# Reading an antibody interface on a bacterial hydrolase

The target is a bacterial 1,4-dihydroxy-2-naphthoyl-CoA hydrolase. The site of interest combines its N-terminal strand, two helical stretches and the loop that follows one of them.

Target sequence: MAFVYYRTVHFADTDAAGVVYFANLLSICHEAYEASLAATHIALPQFFRSQTVAIPIAHAAIDFFQPLTCGQTLGVHLVPQASAKPSEFVITYQIYGVTHPEAVDARDRPVATATTRHVCINPSLRHRQDLPAAMVHWLNTWAEGA

The binder is an antibody Fv, with residues numbered sequentially along its heavy and light chains.

Starting design: VH: QVQLQESGPGLVKPSETLSLTCTVSGFSISKYFWHWVRQAPGKGLEWLGVILSSGNTYYNTPFTSRLTISVDTSKNQFSLKLSSVTAADTAVYYCARSEETYLDHWGQGTLVTVSS VL: EIVLTQSPDFQSVTPKEKVTITCRASQSVGSVLHWYQQKPDQSPKLLIKHVMILQSGIPSRFSGSGSGTDFTLTINSLEAEDAATYYCQQNYSSQITFGQGTKLEIK

Folding the sequences together gives this model.
């Protein structure tokens, strides 16, 4: 199954030039990540406050292909991918501008892309560990080709 | 066309178990997320729980001790069991499908009355 | 638990007028908010998904707006067939919740 998060660009997301600041796009992508976790019914407060599991971002990258401005609606397509390491996964975000509801299906050129690499650790022992079962199910649910 | 149809007894005695089945046609039940939602007479919608394509179940918090949702992929059906019912469990029960976060297909609903 | 509070609970409205229904969330739901229409003795029907995306087959007189905690459903020119109860719904948390409903009747 594929996950899409729709988000309107607000004035607060933009800089003095009226375009989305890159850190704010990562924040919008994180909204999509949180929404995708909740869609598989992971309880976010318990998940983020766990003393035995933490899944920090170890790497993030963004490519902008067009400026993004206030009032524009974004479709954020989130696709997680398993890594060769069982403690890691990567999320690929493809972000599209949505001018009309029907135009969402015609998209073939993103306005931006992002990637994040996530590493599962035990925060008390400060070492890597395998993803918990709920995260494996989340990954399998939203992986492309499902 | 995707169609959902609830079936089961319309009358259940207090303290017994309410049991319903949703038959899905036009689509494989092994895909998507499958929900139960109820509506007491004259009241709003109350989400009960979901079974995901993974087979994992999640329940609305007040129901976690009484509610079981299960799937039978060979019959393309999913089921609800609600134990220890009282008059407060009298409602129309809907089954529904979601692809993401919204319920895009609903059954027509079945009234279940809890009475002696 | 995220509580969704709709306003008003009930409204008697004149055909062809503009109707506005609000949904307020107790905490941010981002844009994971959906609207349903339920006519008497019928199942709920998905009307608007993701705040503003009309479901296929829904007339263009319906629109949605908002973000975060404050959301609005608008019917620009009310028709008699729009007499129904309307619900907002979120799944930004793992616990799906609905608003208490807004009943529209025709004067």
């Amino acid at each position: 199954m594929a996950f899409v998060y729709y988000r309107t660009v607000h004035f607060a997301d933009t800089d003095a030039a009226g375009v989305v600041y890159f850190a704010n796009l990562l924040s919008i992508c994180h909204e999509a990540y949180e929404a995708s976790l909740a869609a598989t019914h992971i309880a976010l407060p318990q998940f983020f406050r766990s003393q035995t599991v933490a899944i920090p971002i170890a790497h993030a990258a963004i490519d902008f292909f067009q400026p993004l401005t206030c009032g524009q609606t974004l479709g954020v397509h989130l696709v997680p991918q398993a890594s060769a390491k069982p403690s890691e996964f990567v999320i690929t975000y493809q972000i599209y501008g949505v001018t009309h509801p029907e135009a969402v299906d015609a998209r073939d050129r993103p306005v931006a892309t992002a990637t994040t690499r996530h590493v599962c650790i035990n925060p008390s022992l400060r070492h890597r560990q395998d993803l918990p079962a709920a995260m494996v199910h989340w990954l399998n649910t939203w992986a492309e080709g499902a | 066309q995707v169609q959902l149809q609830e079936s089961g007894p319309g009358l259940v005695k207090p303290s017994e178990t309410l049991s319903l089945t949703c038959t899905v046609s036009g689509f494989s039940i092994s895909k998507y997320f499958w929900h139960w939602v109820r509506q007491a007479p004259g009241k709003g919608l109350e989400w009960l729980g979901v079974i995901l394509s993974s087979g994992n179940t999640y329940y609305n918090t007040p129901f976690t001790s009484r509610l079981t949702i299960s799937v039978d992929t060979s019959k393309n059906q999913f089921s609800l069991k609600l134990s220890s019912v009282t008059a407060a469990d009298t409602a129309v029960y809907y089954c529904a499908r979601s692809e993401e976060t919204y319920l895009d297909h609903w059954g027509q609903g079945t009234l279940v009355t809890v009475s002696s | 638990e995220i509580v969704l509070t709709q306003s008003p609970d009930f409204q008697s409205v004149t055909p062809k007028e503009k109707v506005t229904i609000t949904c307020r969330a107790s905490q941010s739901v981002g844009s994971v908010l959906h609207w349903y229409q339920q006519k008497p003795d019928q199942s709920p029907k998905l009307l608007i998904k993701h705040v503003m995306i009309l479901q296929s087959g829904i007339p263009s007189r319906f629109s949605g707006s908002g973000s975060g905690t404050d959301f609005t459903l608008t019917i620009n020119s009310l028709e008699a067939e729009d007499a129904a109860t309307y619900y907002c719904q979120q799944n930004y948390s793992s616990q799906i919740t609905f608003g208490q409903g807004t009943k529209l009747e025709i004067k």

At the outset, target His41 sits among heavy Trp47, Val50 and Tyr58 and light Ser94 and Ile96. The light chain also meets target Tyr5 and Tyr6, while the heavy chain reaches target Met1, His137 and Trp142.

Every structure and binding outcome here comes from a computational prediction, with nothing measured. Each candidate is compared with the working design, meaning the best one so far.

## Heavy Phe33Leu

Does heavy Phe33Leu make the modelled complex less stable?

Prediction: Yes, far less stable. In CDR-H1, the phenylalanine rests against target Met1, Thr141 and Trp142. With leucine, no reliable binding arrangement emerges. Leucine is hydrophobic too, so the ring's size or flat shape probably matters.

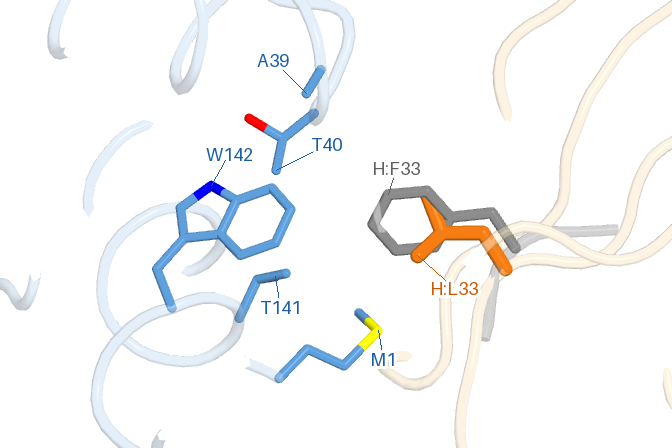
Heavy Phe33Leu near target Met1, Thr141 and Trp142, with the old side chain gray, the new one orange and target residues blue. Here and below, any dashes link polar atoms that lie close in one sampled model; the description keeps to bonds found in a majority of the models.

## Light Ser31Asp

Would light Ser31Asp help or hurt the interaction?

Prediction: It hurts badly. This CDR-L1 serine hydrogen-bonds to the backbone of target Tyr6, and its own backbone bonds to target Tyr5. The aspartate candidate cannot be placed with confidence, perhaps because a carboxylate cannot donate a hydrogen bond as a hydroxyl does.

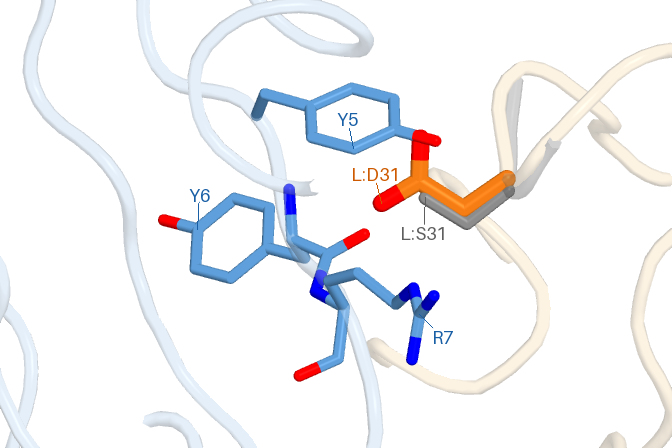
Light Ser31Asp, laid onto the working design's pose, beside target Tyr5, Tyr6 and Arg7.

## Heavy Phe33Met

How does predicted affinity change with heavy Phe33Met?

Prediction: It falls. Methionine keeps the ring's contacts with target Met1 and Trp142 but loses target Thr141. A flexible chain seems to cover only part of this patch.

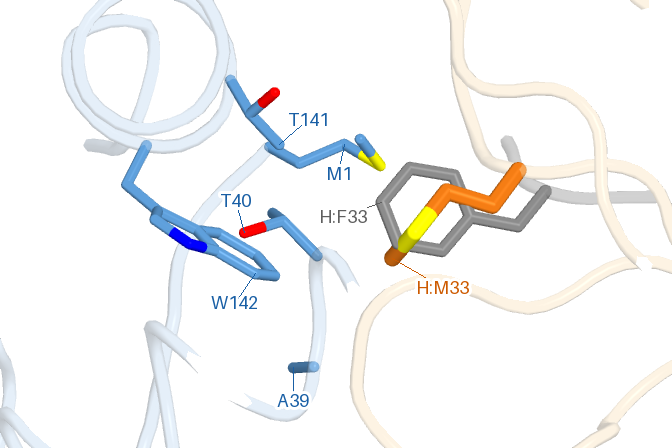
Heavy Phe33Met beside target Met1, Thr141 and Trp142.

## Light Ser94Ala

Does light Ser94Ala destabilize the association?

Prediction: No, stability is about the same. Either residue at this CDR-L3 position lies against target His41 and hydrogen-bonds to it through the binder's backbone, so the hydroxyl appears dispensable. The bond from light Ser31 to target Tyr5 drops out, and the edit is not kept.

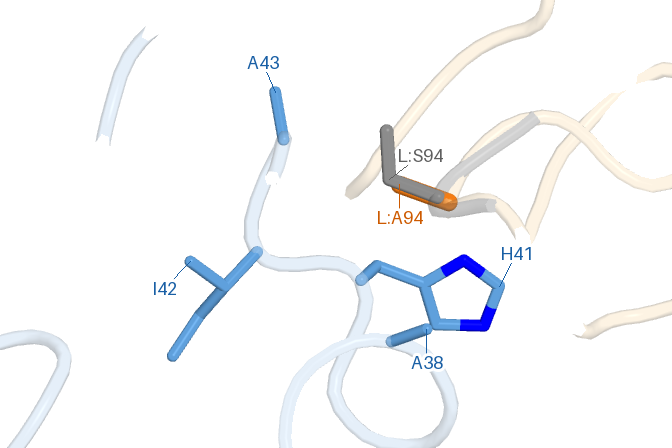
Light Ser94Ala beside target His41, Ile42 and Ala43.

## Heavy Phe33His

Would heavy Phe33His help or hurt binding?

Prediction: It hurts greatly. The packing against target Met1, Thr141 and Trp142 gives way to an uncertain placement. Histidine is aromatic but smaller and more polar, which suggests that a ring alone is not enough.

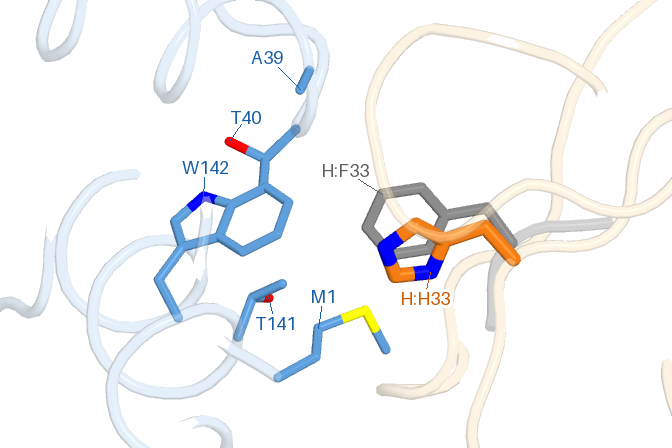
Heavy Phe33His with target Met1, Thr141 and Trp142.

## Heavy Phe33Glu

What happens to predicted affinity with heavy Phe33Glu?

Prediction: It falls sharply. There is no dependable bound structure to inspect. Putting a charge where the ring meets target Met1 and Trp142 probably sacrifices nonpolar packing and adds the cost of stripping water from a carboxylate.

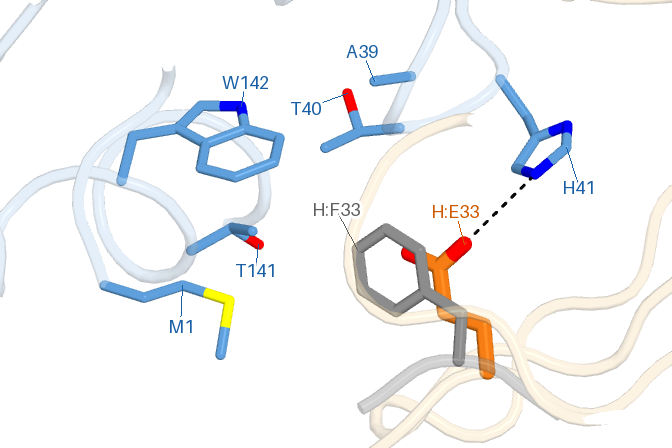
Heavy Phe33Glu near target Met1, His41, Thr141 and Trp142.

## Light Ser93Tyr

Does light Ser93Tyr make the association less stable?

Prediction: No, stability hardly changes. The CDR-L3 serine only grazes target Ala38, and the much larger tyrosine does no more. The added bulk apparently finds nothing to grip, and serine stays.

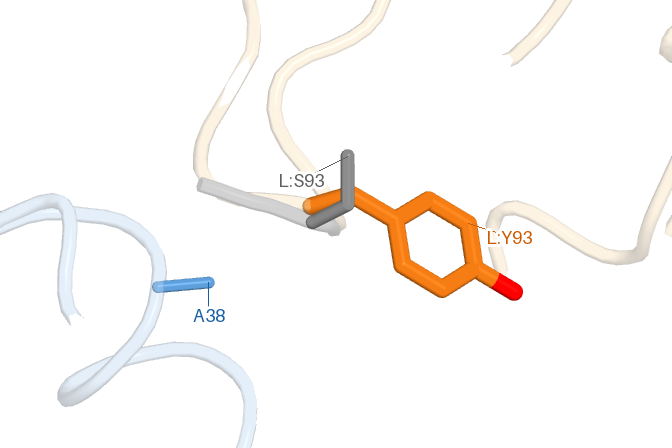
Light Ser93Tyr beside target Ala38.

## Heavy Glu100Ile

Would heavy Glu100Ile help or hurt the interaction?

Prediction: Neither, really. In CDR-H3, glutamate hydrogen-bonds to the backbone of target Val4, whereas isoleucine leans on target Phe3. Nonpolar contact may offset the lost bond. The working design keeps glutamate.

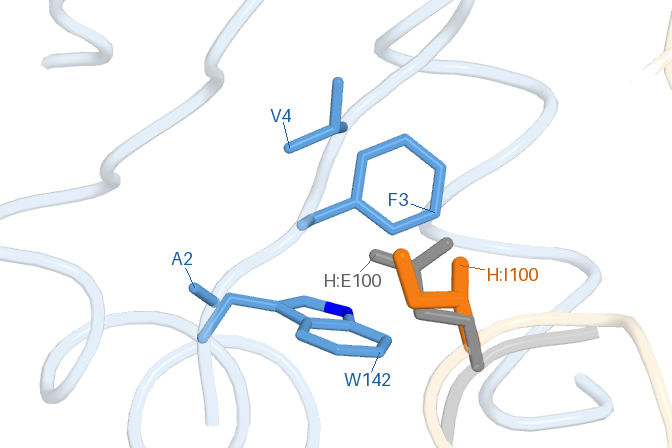
Heavy Glu100Ile near target Phe3 and Val4.

## Heavy Thr101Tyr

How does predicted affinity respond to heavy Thr101Tyr?

Prediction: It drops steeply. This CDR-H3 threonine sits against Ala39 on a target helix, and the tyrosine candidate finds no convincing fit. A large ring may simply lack room here.

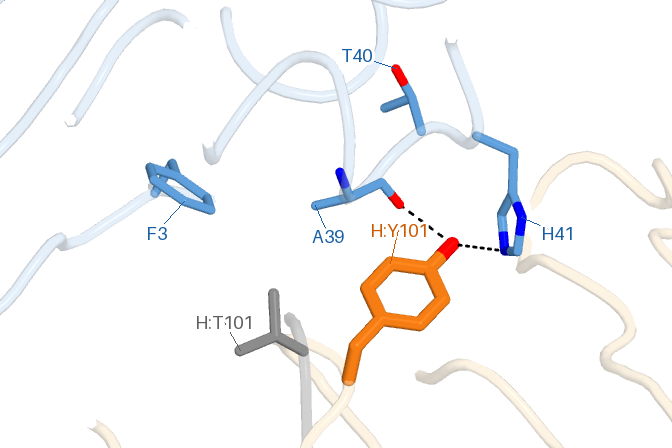
Heavy Thr101Tyr near target Phe3, Ala39 and Thr40.

## Heavy Asn56Glu

Does heavy Asn56Glu make the modelled complex less stable?

Prediction: No, it becomes more stable. Old and new residues at this CDR-H2 position both just brush target His137, and light Ser31 loses its backbone bond to target Tyr5. These contacts do not explain the gain. The candidate becomes the working design.

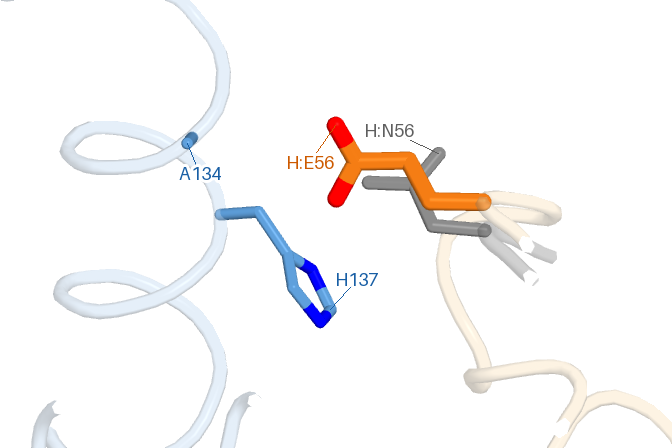
Heavy Asn56Glu beside target Ala134 and His137.

## Light Ser31Leu

Would light Ser31Leu help or hurt binding?

Prediction: It hurts. Leucine touches target Tyr6 and Arg7 but gives up serine's hydrogen bond to the target Tyr6 backbone, and light Val32 comes away from target Tyr5. Together with the aspartate result, this suggests that the strand suits a small hydrogen-bond donor.

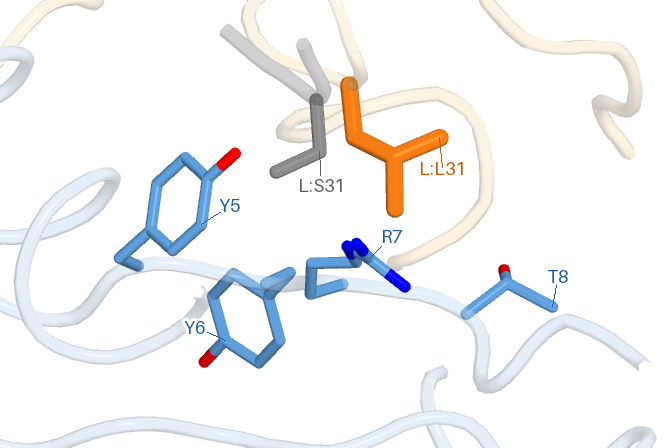
Light Ser31Leu alongside target Tyr5, Tyr6 and Arg7.

## Light Asn91Tyr

What does light Asn91Tyr do to predicted affinity?

Prediction: Affinity falls. The CDR-L3 asparagine makes only glancing contact with target Ala38, Ala39 and His41. Tyrosine packs against target His41 and hydrogen-bonds to it, and heavy Leu52 reaches that histidine too. However, light Ile96 loses it, and heavy Thr101 loses target Ala39. The ring may gain its contacts by displacing its neighbours.

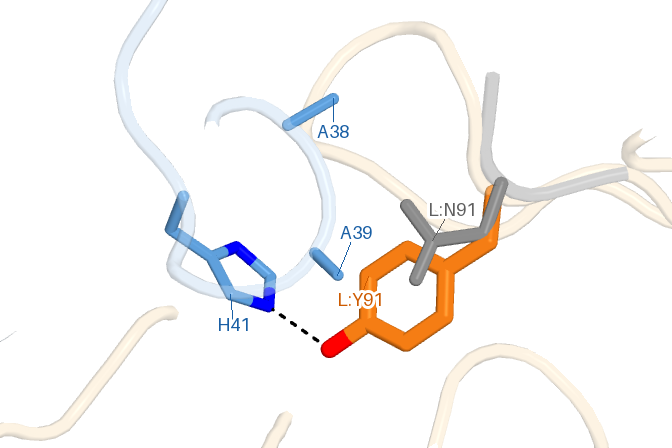
Light Asn91Tyr beside target Ala38, Ala39 and His41.

## Heavy Tyr58Thr

Does heavy Tyr58Thr destabilize the association?

Prediction: Yes, it becomes less stable. Threonine at this CDR-H2 position still touches target His41, but heavy Trp47 in the framework no longer does. Although heavy Tyr32 picks up target Met1, the smaller side chain probably leaves the histidine less well enclosed.

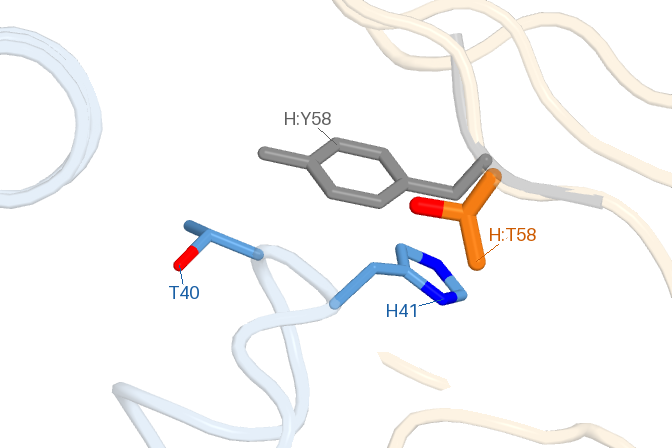
Heavy Tyr58Thr near target Thr40 and His41.

## Light Asn91Ile

Would light Asn91Ile help or hurt the interaction?

Prediction: It helps. Isoleucine settles against target Ala38 and His41, which asparagine scarcely reaches. Light Tyr92 adds packing with target Glu34 and Leu44, and light Ser31 regains its backbone bond to target Tyr5. A medium-sized nonpolar group seems to fill the space without the disruption that tyrosine brings. This edit joins heavy Asn56Glu in the working design.

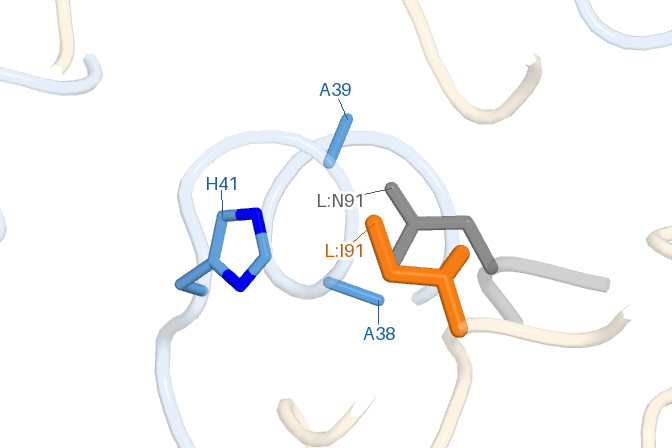
Light Asn91Ile beside target Ala38, Ala39 and His41.

## Light Val32Trp

How does predicted affinity change with light Val32Trp?

Prediction: It falls a long way. The CDR-L1 valine rests on target Tyr5, while tryptophan lies against target Glu34 and Ala35. Some new contacts form, including light His50 with target Tyr5. But heavy Lys31 leaves target Met1, heavy Ser54 leaves target His137, and heavy Glu100 loses its bond to target Val4. Such widespread changes suggest that the bulky ring shifts the whole binder.

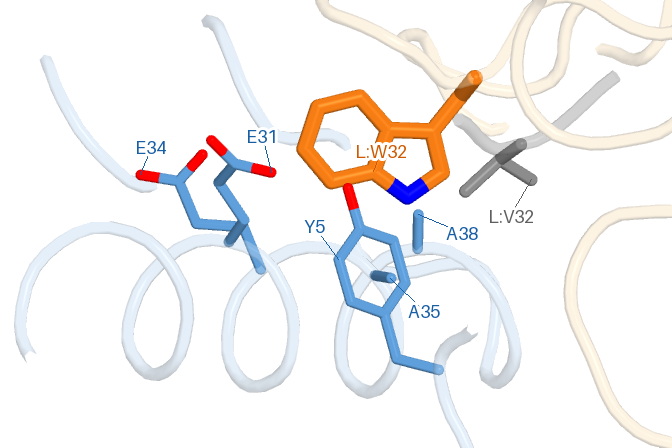
Light Val32Trp near target Tyr5, Glu34 and Ala35.

## Light Gly30Lys

Does light Gly30Lys make the association less stable?

Prediction: No, it becomes more stable. The CDR-L1 glycine only skims target Tyr5. Lysine extends along target Glu31 and forms a salt bridge with target Glu34, so a positive charge plausibly complements this acidic helix face. Heavy Phe33 also gains contact with target Thr40, and light Leu54 with target Glu102. The edit is carried forward.

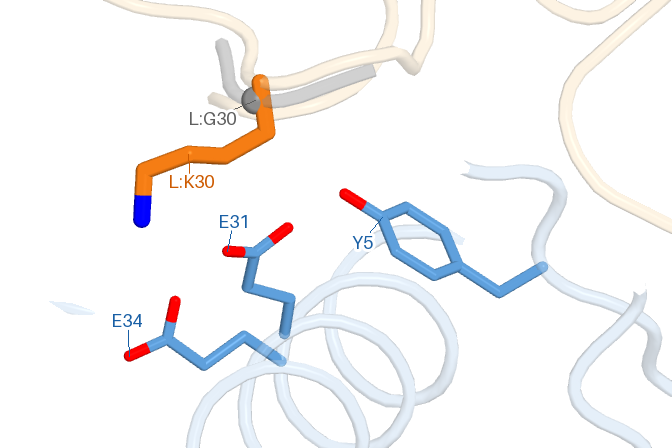
Light Gly30Lys near target Tyr5, Glu31 and Glu34.

## Heavy Ser54Leu

Would heavy Ser54Leu help or hurt binding?

Prediction: Neither, to any real extent. Both residues contact target His137 from CDR-H2. Heavy Glu56 gains a hydrogen bond to that histidine, while heavy Phe33 loses target Thr40 and light Leu54 loses target Glu102. The changes may cancel, and serine stays.

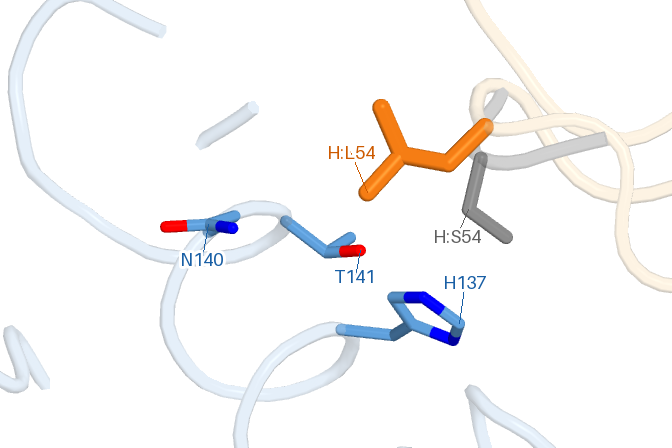
Heavy Ser54Leu beside target His137, Asn140 and Thr141.

## The resulting design

The best design of the series carries heavy Asn56Glu, light Asn91Ile and light Gly30Lys. Its predicted binding is far better than that of the start, and its interface is modelled with confidence.

Final design: VH: QVQLQESGPGLVKPSETLSLTCTVSGFSISKYFWHWVRQAPGKGLEWLGVILSSGETYYNTPFTSRLTISVDTSKNQFSLKLSSVTAADTAVYYCARSEETYLDHWGQGTLVTVSS VL: EIVLTQSPDFQSVTPKEKVTITCRASQSVKSVLHWYQQKPDQSPKLLIKHVMILQSGIPSRFSGSGSGTDFTLTINSLEAEDAATYYCQQIYSSQITFGQGTKLEIK

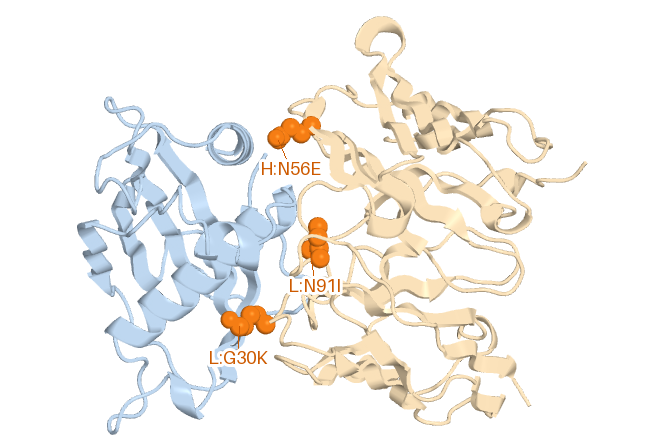
The whole final complex, with the target pale blue, the binder pale orange and side chains that differ from the start as orange spheres.

## What does this target want from a binder?

The predictions favor a snug enclosure for target His41, built from heavy Trp47, Val50 and Tyr58 and light Ile91 and Ile96, with a backbone hydrogen bond from light position 94. Isoleucine does better than asparagine or tyrosine at light 91, and tyrosine does better than threonine at heavy 58. Against target Met1, Thr141 and Trp142, the nonpolar ring of heavy Phe33 outperforms every replacement tried.

For polar contacts, the predictions favor a small hydroxyl at light 31 facing the target Tyr6 backbone, and lysine at light 30 facing target Glu31 and Glu34. They also prefer glutamate to asparagine at heavy 56, for no clear structural reason. Light 93 and 94 and heavy 54 and 100 each tolerate the one edit tried, without benefit.

They argue against large rings at light 32, light 91 and heavy 101, against aspartate or leucine at light 31, and against giving up the aromatic residues at heavy 33 and 58. In these models, added bulk does best where it makes new contacts and leaves the existing ones in place.